# Fitting a nanobody onto a strand, a loop and a leucine-lined helix

## How the starting design sits

The target is the nucleoid-associated protein DDW98_15975 from Gammaproteobacteria, possibly a single domain of it. Proteins of this class bind bacterial DNA and help organize the chromosome. The binder is a nanobody, a single antibody domain that makes most of its contacts through three loops, CDR1 to CDR3. Every structure and every outcome described here is computed, and no experiment stands behind any of them.

Target sequence: MNSMAGPFDKLFEQARRLGDDMQRAAHDLANLEVTGEAGAGLIQVKLNGRREVNEVRIDPQLLRDQALLEDLLAGAMNDALRKLEKALGQKVTGMAGGFKMPGGFPGA

Starting nanobody: QVQLVESGGGLVQAGGTLKLSCAASGSISSLLSMAWYRQAPGKQRELVASITSGGRINYADSVKGRFTISKDNAENTLYLRMNSLKPEDTAVYYCKAVLLREEKLLGYWGQGTQVTVSS

In silico complex, binder last:
């Protein structure tokens, strides 16, 4: 009965270690939080790295004007998404240290 | 219309204190919010602190505990007291006012005041 030990064991262990690192990175992303705002702070939206909304704060004065509330909420959400994209890009770059392509692509 | 005039900027050593003022004049009867933003060279303008007409206050994480925003409604003047200043606080600081007029949101900016913190 032939064992597949040796080279496949090392490849499997490397894959397992990569999986553990990605799980840890995913947990770290869930703890990442950004705050989008609109109207000089009239609306604030907090998003985490998993794209979940953690909090919405709306100044009560906006409750009297549905159209204004909707416009500012969209603005705050888009601001939060832009900040999240920037924060995720920086976080993924740190993680990519383990995923760099050996030999690289030709470039500058 | 609305005019915002910032003052109080200047050069200060690290650890120092500055107090910025933003005097608002003109048609401000429907003011919803006022805020301080800052822009360092090569960076995007960022919110530093805000206060709504309902009294809700927010600070950027980088300035919490060091900066205090306040507003004098009688004089229509927004303040930012900046304590424990650091070189990374160096920026042009802008006052912004947001008001509602004829069901439209109108935003006004001041000209900015330079804050430079030397190490």
């Amino acid at each position: 009965m032939n064992s597949m030990a040796g080279p496949f064991d090392k490849l499997f262990e490397q894959a397992r270690r990569l999986g553990d690192d990605m799980q840890r990175a995913a947990h770290d992303l869930a703890n990442l939080e950004v705050t989008g705002e609109a109207g000089a702070g009239l609306i604030q939206v907090k998003l985490n790295g998993r794209r979940e909304v953690n909090e919405v704060r709306i100044d009560p004065q906006l409750l009297r004007d549905q159209a204004l509330l909707e416009d500012l909420l969209a603005g705050a959400m888009n601001d939060a998404l832009r900040k999240l994209e920037k924060a995720l890009g920086q976080k993924v770059t740190g993680m990519a240290g383990g995923f760099k392509m050996p030999g690289g692509f030709p470039g500058a | 219309q609305v005019q915002l005039v910032e003052s109080g900027g200047g050069l200060v050593q690290a650890g120092g204190t500055l107090k910025l003022s933003c005097a608002a004049s003109g048609s401000i009867s429907s003011l919803l919010s006022m805020a301080w933003y800052r822009q360092a060279p090569g960076k995007q303008r960022e919110l530093v602190a805000s206060i709504t007409s309902g009294g809700r206050i927010n600070y950027a994480d980088s300035v919490k505990g060091r900066f205090t925003i306040s507003k004098d409604n009688a004089e229509n003047t927004l303040y930012l007291r900046m304590n424990s200043l650091k070189p990374e606080d160096t920026a042009v600081y802008y006052c912004k006012a947001v008001l509602l007029r004829e069901e439209k949101l109108l935003g006004y900016w001041g000209q900015g005041t330079q804050v430079t913190v030397s190490s």

Residues in both chains are numbered sequentially along the sequences shown, not by an antibody scheme.

In the starting model, CDR1 and CDR2 cover a patch made of the target's Leu42 strand, the loop around its Ala40, and the turn from Asp59 to Gln61. In CDR1, binder Leu32 lies against target Leu42, the Ser33 side chain hydrogen-bonds to the backbone of target Ala40, and Ala35 rests on that same alanine. In CDR2, Thr52 touches Leu42 and Asp59 and hydrogen-bonds to Asp59, Ser53 hydrogen-bonds to Gln61, Arg56 sits near the target's Arg57, and Asn58 touches Gln44. The binder's framework adds Tyr37, hydrogen-bonded to target Glu37, and Leu47, which leans on the same glutamate. CDR3 brings Val98 to Gly39 and places Leu100 and Leu105 on a target helix, where they meet Leu68 and, for Leu105, also Leu72.

## CDR1 and CDR2 beside Gln61

The first step makes two replacements, Leu32Asp/Ser53Ala. Leu32 is the CDR1 side chain on target Leu42, and Ser53 is the CDR2 residue bonded to Gln61. For this variant, predicted affinity for the target is lower than that of the current lead, which stays as it was. The model gives no reliable placement for either new side chain. A likely reason is that a charged aspartate is a poor substitute for a leucine facing another leucine, though the pair was not separated.

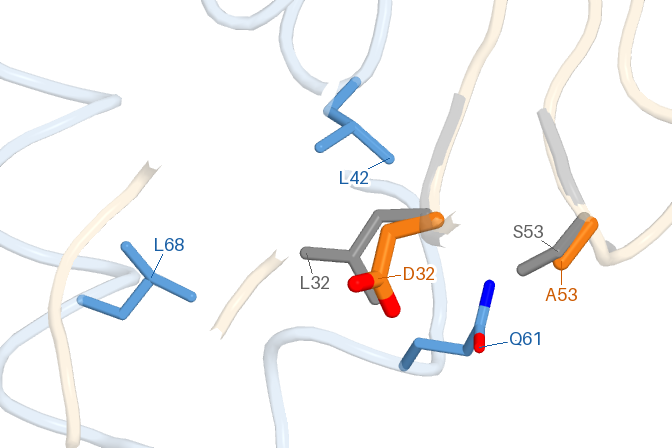
Leu32Asp/Ser53Ala laid onto the earlier design's pose, near target residues Leu42, Gln61 and Leu68; the old side chains are gray, the new ones orange and the target's residues blue. Only one of the repeated predictions is pictured each time, with dashes for its possible hydrogen bonds; the text goes by what most predictions agree on, which may be fewer bonds.

The next step is Ser53Gly alone, which removes the side chain that hydrogen-bonds to Gln61. The Ser53Gly variant is predicted to engage the target about as strongly as the current lead does, and it is not carried forward. The new interface is not placed with confidence, so the contacts cannot explain the result. One inference is that the serine's bond to Gln61 contributes little overall.

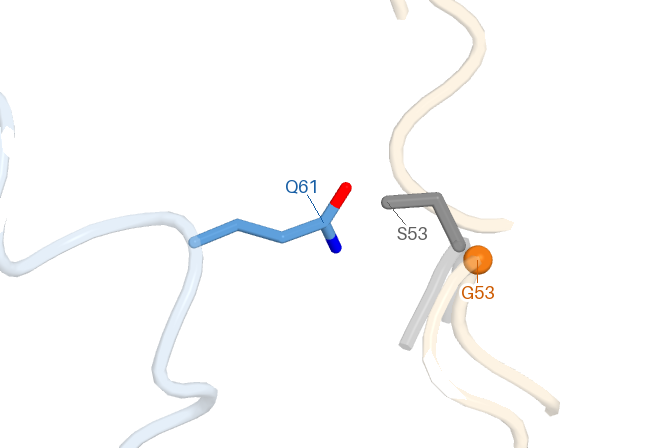
Ser53Gly in CDR2, beside target residue Gln61.

Leu31Glu/Gly54Ala comes next. Both original residues, one in CDR1 and one in CDR2, only graze target Gln61. The variant probably binds less strongly, according to the prediction, and the current lead stands. Neither new residue has a dependable position in the model, so the contacts do not show which replacement is responsible, or why.

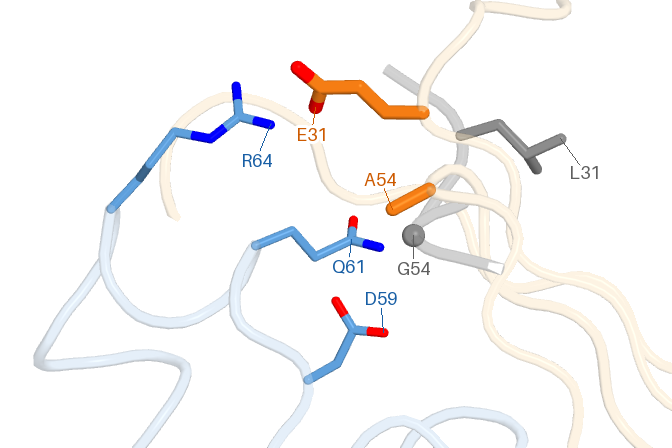
Leu31Glu/Gly54Ala, near target residues Asp59, Gln61 and Arg64.

## The Arg57 strand and the leucine helix

Arg56Met changes the far end of CDR2, where the binder's arginine sits close to the target's Arg57, one positive charge near another. Predicted affinity is higher than that of the current lead, so Arg56Met is carried forward. Met56 now lies against Leu42, Arg57, Ile58 and Asp59. The gain plausibly comes from losing the repulsion between like charges while adding a flexible hydrophobic side chain. Elsewhere, binder Lys64 ends up near target Lys46, a like-charged pair that does not cancel the predicted benefit.

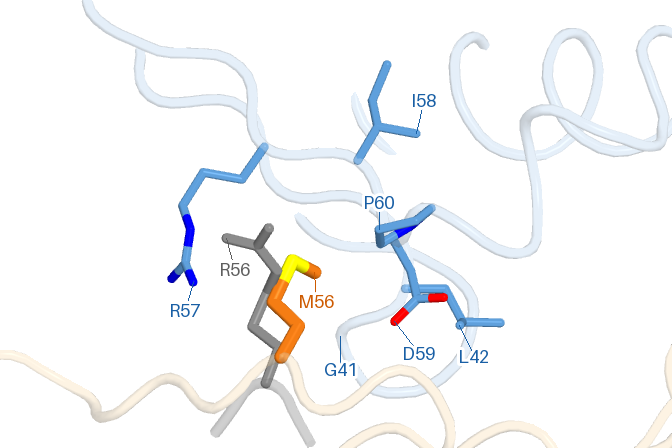
Arg56Met in CDR2, with target residues Gly41, Leu42, Arg57, Ile58, Asp59 and Pro60.

In CDR3, Leu105Ile acts on the side chain that rests on Leu68 and Leu72 of the target's helix. This variant is predicted to engage the target about as strongly as the current lead does, which therefore remains in place. Ile105 keeps both leucine contacts, while Ser33 loses a hydrogen bond to the backbone of target Gly39. The two side chains are equally greasy and similar in size, which probably explains why so little changes.

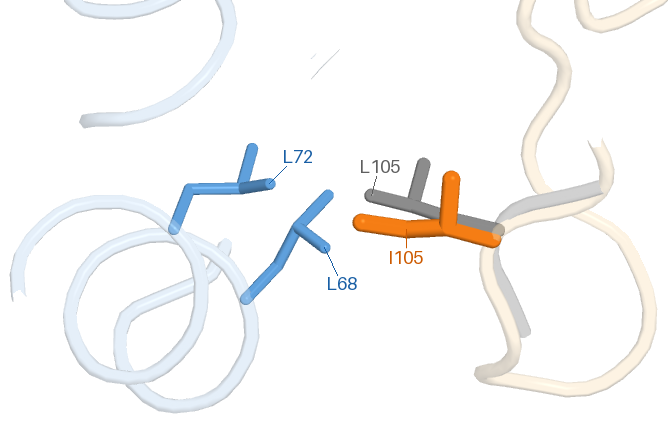
Leu105Ile in CDR3, against target residues Leu68 and Leu72.

## The base of CDR1 and the tip of CDR2

Ala35Leu/Ser53Pro pairs a larger side chain at the base of CDR1 with a rigid residue in CDR2. Ala35 touches the target's Ala40, and Ser53 hydrogen-bonds to Gln61. The variant probably binds far less strongly, by prediction, and is set aside. Neither new residue is placed reliably. Leucine may simply be too big for the space alanine fills, but proline arrives at the same time and could share the blame.

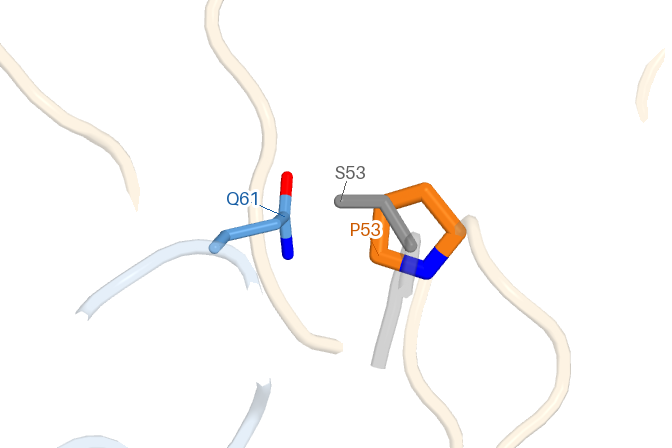
Ser53Pro laid onto the earlier design's pose, beside target residue Gln61.

Gly54Arg places a long, positively charged side chain at the tip of CDR2, where glycine only brushes Asp59 and Gln61. Predicted affinity is lower than the current lead's, and glycine stays. Arg54 does make fuller contact with both residues, yet no salt bridge to Asp59 appears. The added contact therefore does not explain the loss.

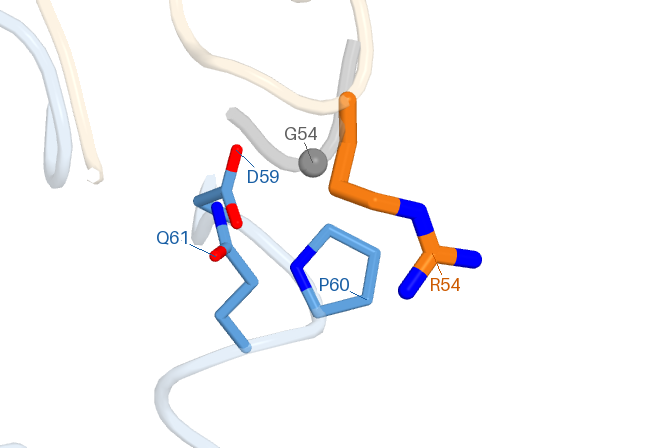
Gly54Arg at the tip of CDR2, with target residues Asp59, Pro60 and Gln61.

Ser50Thr/Gly54Glu tries the opposite charge at the same tip, together with a slightly larger residue at position 50. Ser50 skims the target's Ala40 and Gly41, and Gly54 skims Asp59 and Gln61. The variant is predicted to engage the target about as strongly as the current lead does, so neither replacement is kept. Thr50 hydrogen-bonds to the backbone of Ala40 and touches Gly41. Glu54 touches Gln61 and forms a salt bridge with Arg64, but it also sits near the like-charged Asp59. Leu32 and Tyr37 pick up contacts, while Met56 loses its hold on Arg57 and Ile58. Gains and losses may roughly offset each other.

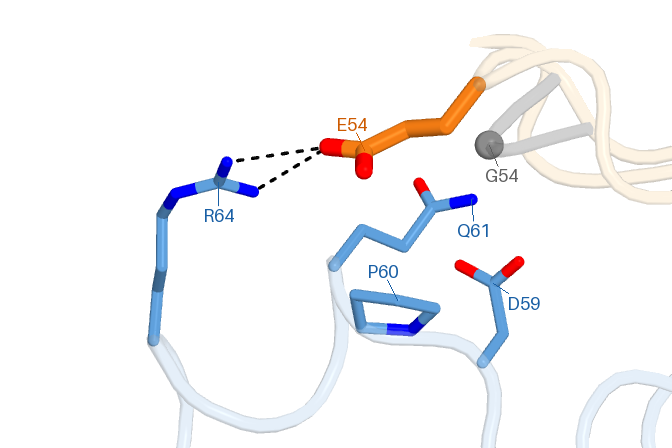
Gly54Glu in CDR2, with target residues Asp59, Pro60, Gln61 and Arg64.

Gly54Ser offers a small hydroxyl group at this position, where glycine has only its faint contact with Asp59 and Gln61. The variant probably binds more strongly, according to the model, and Gly54Ser joins Arg56Met in the current lead. Ser54 hydrogen-bonds to Asp59 and touches Gln61. The Leu32 backbone gains a hydrogen bond to Gln61, while Ser33 gives up its bond to the Gly39 backbone. The likely reason is that a short polar side chain can satisfy the aspartate without adding much bulk.

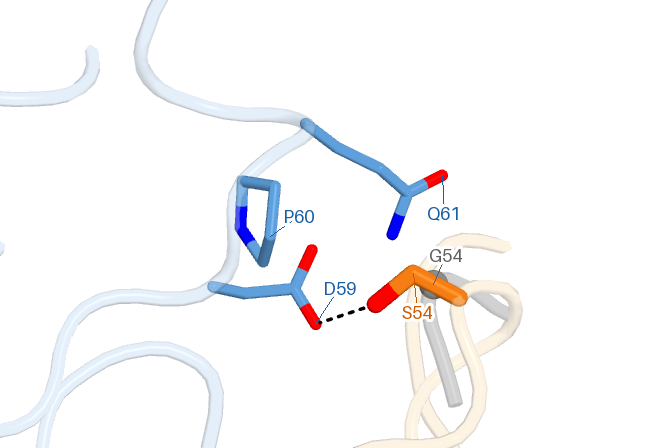
Gly54Ser in CDR2, with target residues Asp59, Pro60 and Gln61.

Ser54Gln keeps the position polar but lengthens the side chain. The serine being replaced hydrogen-bonds to Asp59 and touches Gln61. Predicted affinity falls below that of the current lead, and Ser54 remains. Gln54 touches Asp59, Pro60 and Gln61 but no longer hydrogen-bonds to the aspartate, which may be why broader contact brings no benefit. Farther away, Leu100 gains contact with Leu68 and Val98 loses contact with Ala40.

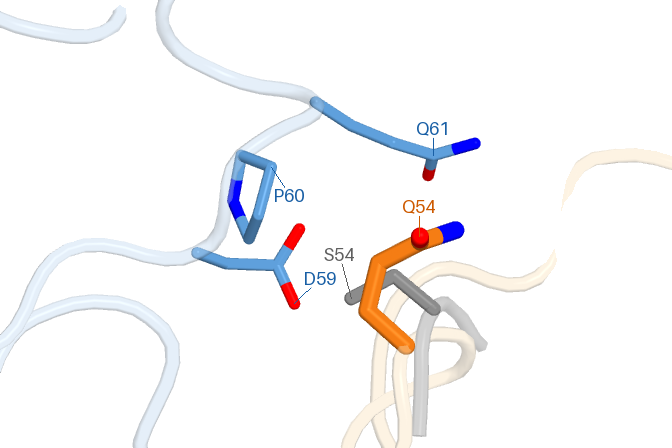
Ser54Gln in CDR2, with target residues Asp59, Pro60 and Gln61.

## The Ala40 loop, CDR3 and the edge of CDR2

Ser33Phe/Ala35Val enlarges two CDR1 residues that face the target's Ala40 loop. Ser33 hydrogen-bonds to the backbone of Ala40 and touches Ala40 and Leu42, while Ala35 rests on Ala40. The variant is predicted to engage the target far less strongly than the current lead does, and both original residues stay. The model cannot settle either new side chain. Crowding is a reasonable inference, as is the loss of serine's hydrogen bond, but the pair leaves the two effects entangled.

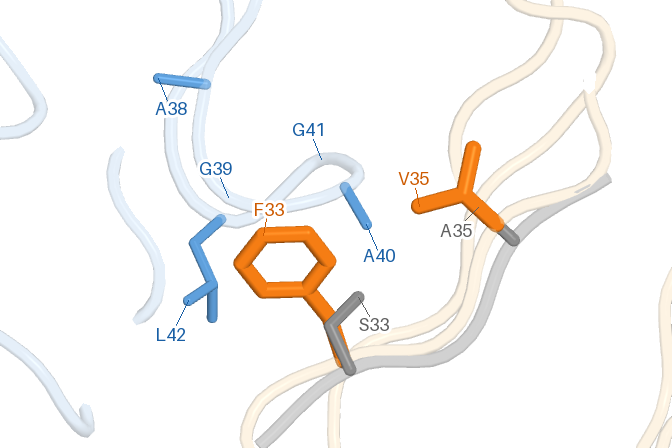
Ser33Phe/Ala35Val laid onto the earlier design's pose, with target residues Ala38, Gly39, Ala40, Gly41 and Leu42.

Val98Trp/Leu105Ile works in CDR3. Val98 touches the target's Gly39 and Ala40, and Leu105 covers Leu68 and Leu72. The variant probably binds far less strongly, by prediction, and goes no further. Neither residue has a trustworthy position. Leu105Ile alone made little predicted difference in the earlier background, so the much bulkier tryptophan is the likelier cause, although it was never tried by itself.

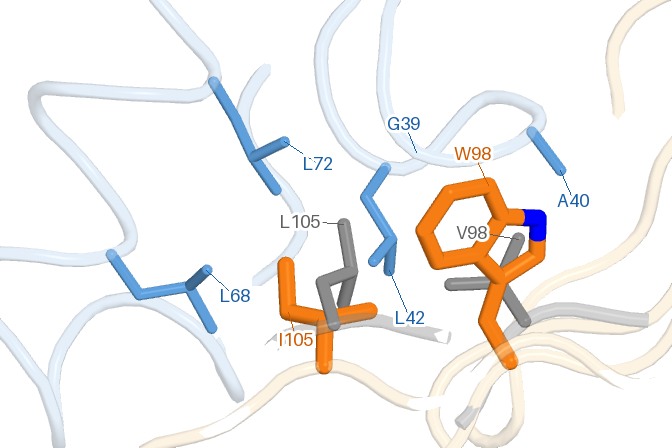
Val98Trp/Leu105Ile in CDR3, with target residues Gly39, Ala40, Leu42, Leu68 and Leu72.

Asn58Tyr/Glu103His joins the edge of CDR2 to the tip of CDR3. Asn58 touches Gln44 and hydrogen-bonds to Arg57, whereas Glu103 has no steady contact with the target. Predicted affinity is higher than the current lead's, and both replacements are carried forward. Tyr58 spreads over Thr35, Glu37 and Gln44 and hydrogen-bonds to Lys83, while His103 touches and hydrogen-bonds to Asp65. Ser50 gains a hydrogen bond to the Ala40 backbone, and the Ile57 backbone gains one to Gln44. In exchange, Tyr37 loses its bond to Glu37. Tyrosine's broad ring and hydroxyl group suit this mixed surface, but how much each replacement contributes is unknown.

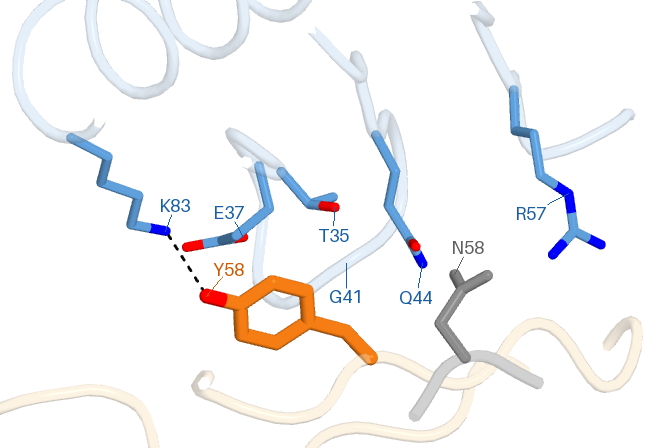
Asn58Tyr in CDR2, with target residues Thr35, Glu37, Gly41, Gln44, Arg57 and Lys83.

## Leu42 and Asp59 under CDR1 and CDR2

Ser53Gly returns, now in the updated background, and again removes a side chain hydrogen-bonded to Gln61. This variant is predicted to engage the target about as strongly as the current lead does, and the serine is retained. Gly53 makes only slight contact with Asp59 and Gln61. The inference is the same as before: this hydrogen bond seems to add little.

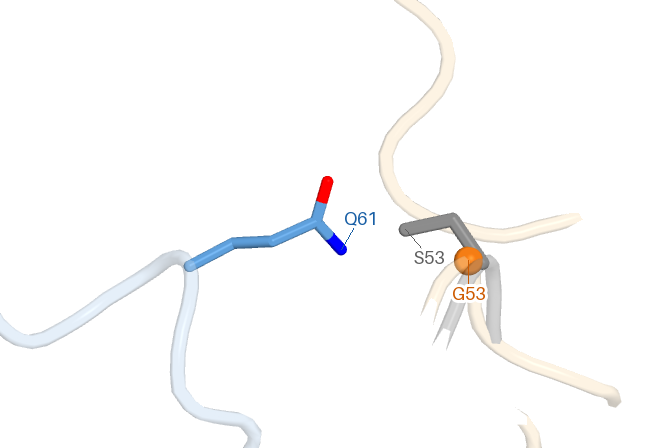
Ser53Gly in the later background, beside target residue Gln61.

Ser33Ile/Thr52Trp replaces two small polar residues with larger hydrophobic ones. Ser33 hydrogen-bonds to the Ala40 backbone, and Thr52 touches Leu42 and Asp59 while hydrogen-bonding to Asp59. The variant probably binds far less strongly, the prediction says, and the current lead holds. Neither new side chain is placed with confidence. Both replacements give up a polar group and add bulk, which may be the problem, but their effects cannot be told apart.

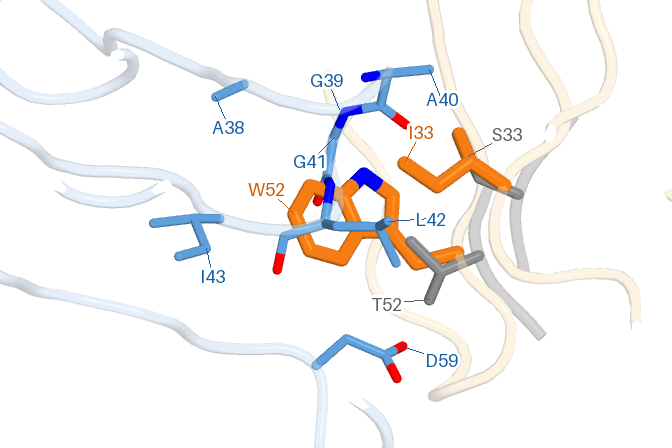
Ser33Ile/Thr52Trp laid onto the earlier design's pose, with target residues including Gly39, Ala40, Leu42 and Asp59.

Ala35Ile tests the base of CDR1 on its own. In the current lead, Ala35 makes only light contact with the target's Ala40. Predicted affinity is far lower, so alanine stays. The isoleucine has no reliable position, but with nothing else changed, the loss belongs to this replacement. The likeliest reason is that there is too little room for a larger side chain.

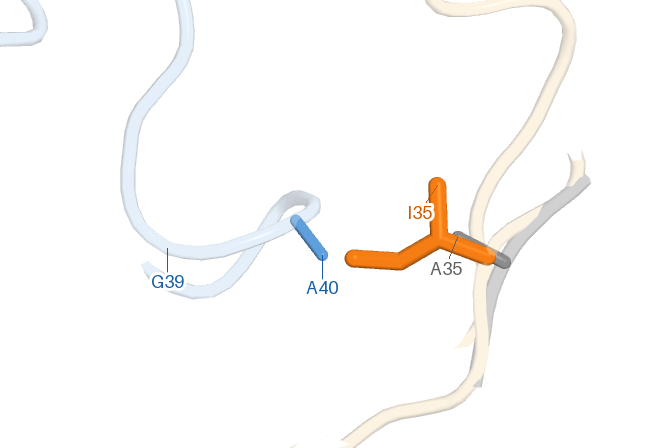
Ala35Ile laid onto the earlier design's pose, near target residues Gly39 and Ala40.

Leu32Met exchanges one hydrophobic side chain for another where CDR1 meets Leu42 and Gln61. The variant is predicted to engage the target about as strongly as the current lead does, and leucine is kept. Met32 touches the same two residues, so the similar outcome fits a site that accepts either uncharged, greasy side chain.

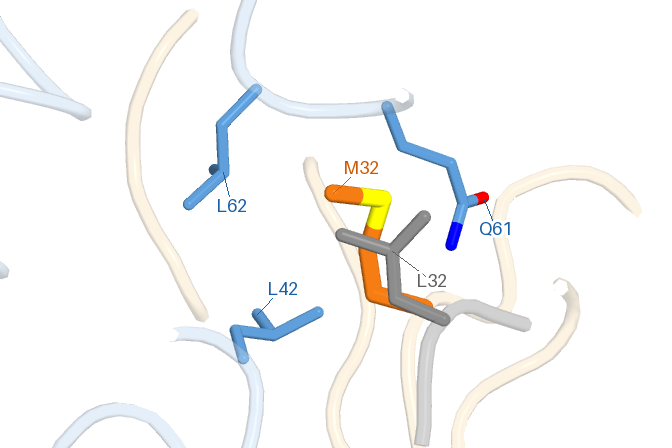
Leu32Met in CDR1, with target residues Leu42, Gln61 and Leu62.

Thr52Glu puts a negative charge where threonine touches Leu42 and Asp59 and hydrogen-bonds to Asp59. The variant probably binds far less strongly, by prediction, and is not adopted. The binder also settles in a different pose, with Glu52 against Asp71 and Leu72. Repulsion between glutamate and Asp59 is a plausible reason for abandoning the original arrangement.

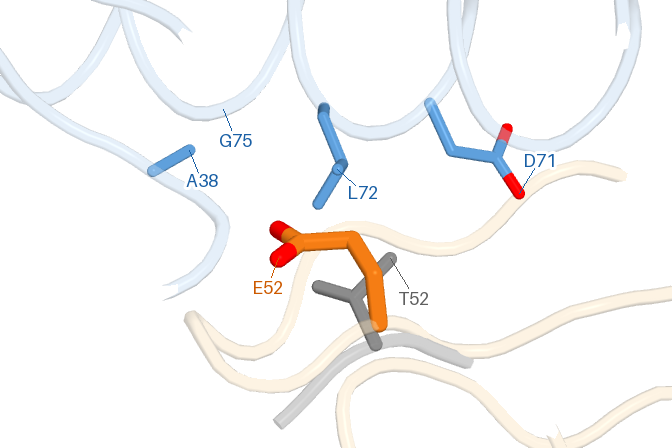
Thr52Glu, with the old binder laid onto the new pose, near target residues Ala38, Asp71, Leu72 and Gly75.

The best design overall is therefore the one carrying Arg56Met, Gly54Ser, Asn58Tyr and Glu103His, and its predicted binding is far stronger than that of the starting design.

Final nanobody: QVQLVESGGGLVQAGGTLKLSCAASGSISSLLSMAWYRQAPGKQRELVASITSSGMIYYADSVKGRFTISKDNAENTLYLRMNSLKPEDTAVYYCKAVLLREHKLLGYWGQGTQVTVSS

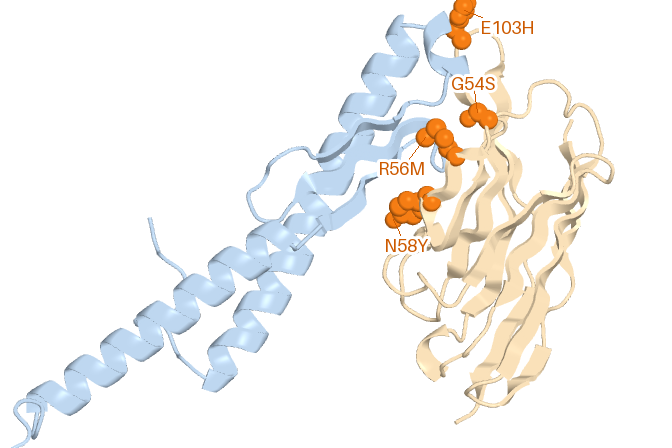
The whole final complex, with the target in pale blue, the binder in pale orange, and the side chains that differ from the start as orange spheres.

## What this target wants from a binder

The predictions favor a CDR2 that changes character along its length. Position 52 should keep its small threonine, which serves both Leu42 and Asp59; glutamate there is predicted to be very costly, and tryptophan also fared badly, though only in company with another change. Position 54 favors serine, short enough to hydrogen-bond to Asp59, over the longer arginine or glutamine. Position 56 favors uncharged, flexible methionine over an arginine facing Arg57. Position 58 appears to suit tyrosine, which reaches from the strands to Lys83, though its benefit was seen only together with histidine at 103, beside Asp65. Position 53 is more forgiving, since glycine is predicted to do about as well as serine.

In CDR1, position 32 wants a hydrophobic side chain against Leu42, and leucine and methionine serve about equally in the predictions. Position 35 should stay alanine, because isoleucine alone is predicted to do great harm. Serine at 33 looks worth keeping for its bond to the Ala40 backbone, though its larger replacements were never tested alone. In CDR3, position 105 suits a greasy residue against the leucine-lined helix, and a bulky tryptophan at 98 is best treated with suspicion.

Overall, the predictions favor hydrophobic side chains over the target's leucines, short polar ones near Asp59, and little added bulk beside the Ala40 loop. They warn against placing a charge next to its like, and against assuming that more contact brings a higher predicted affinity.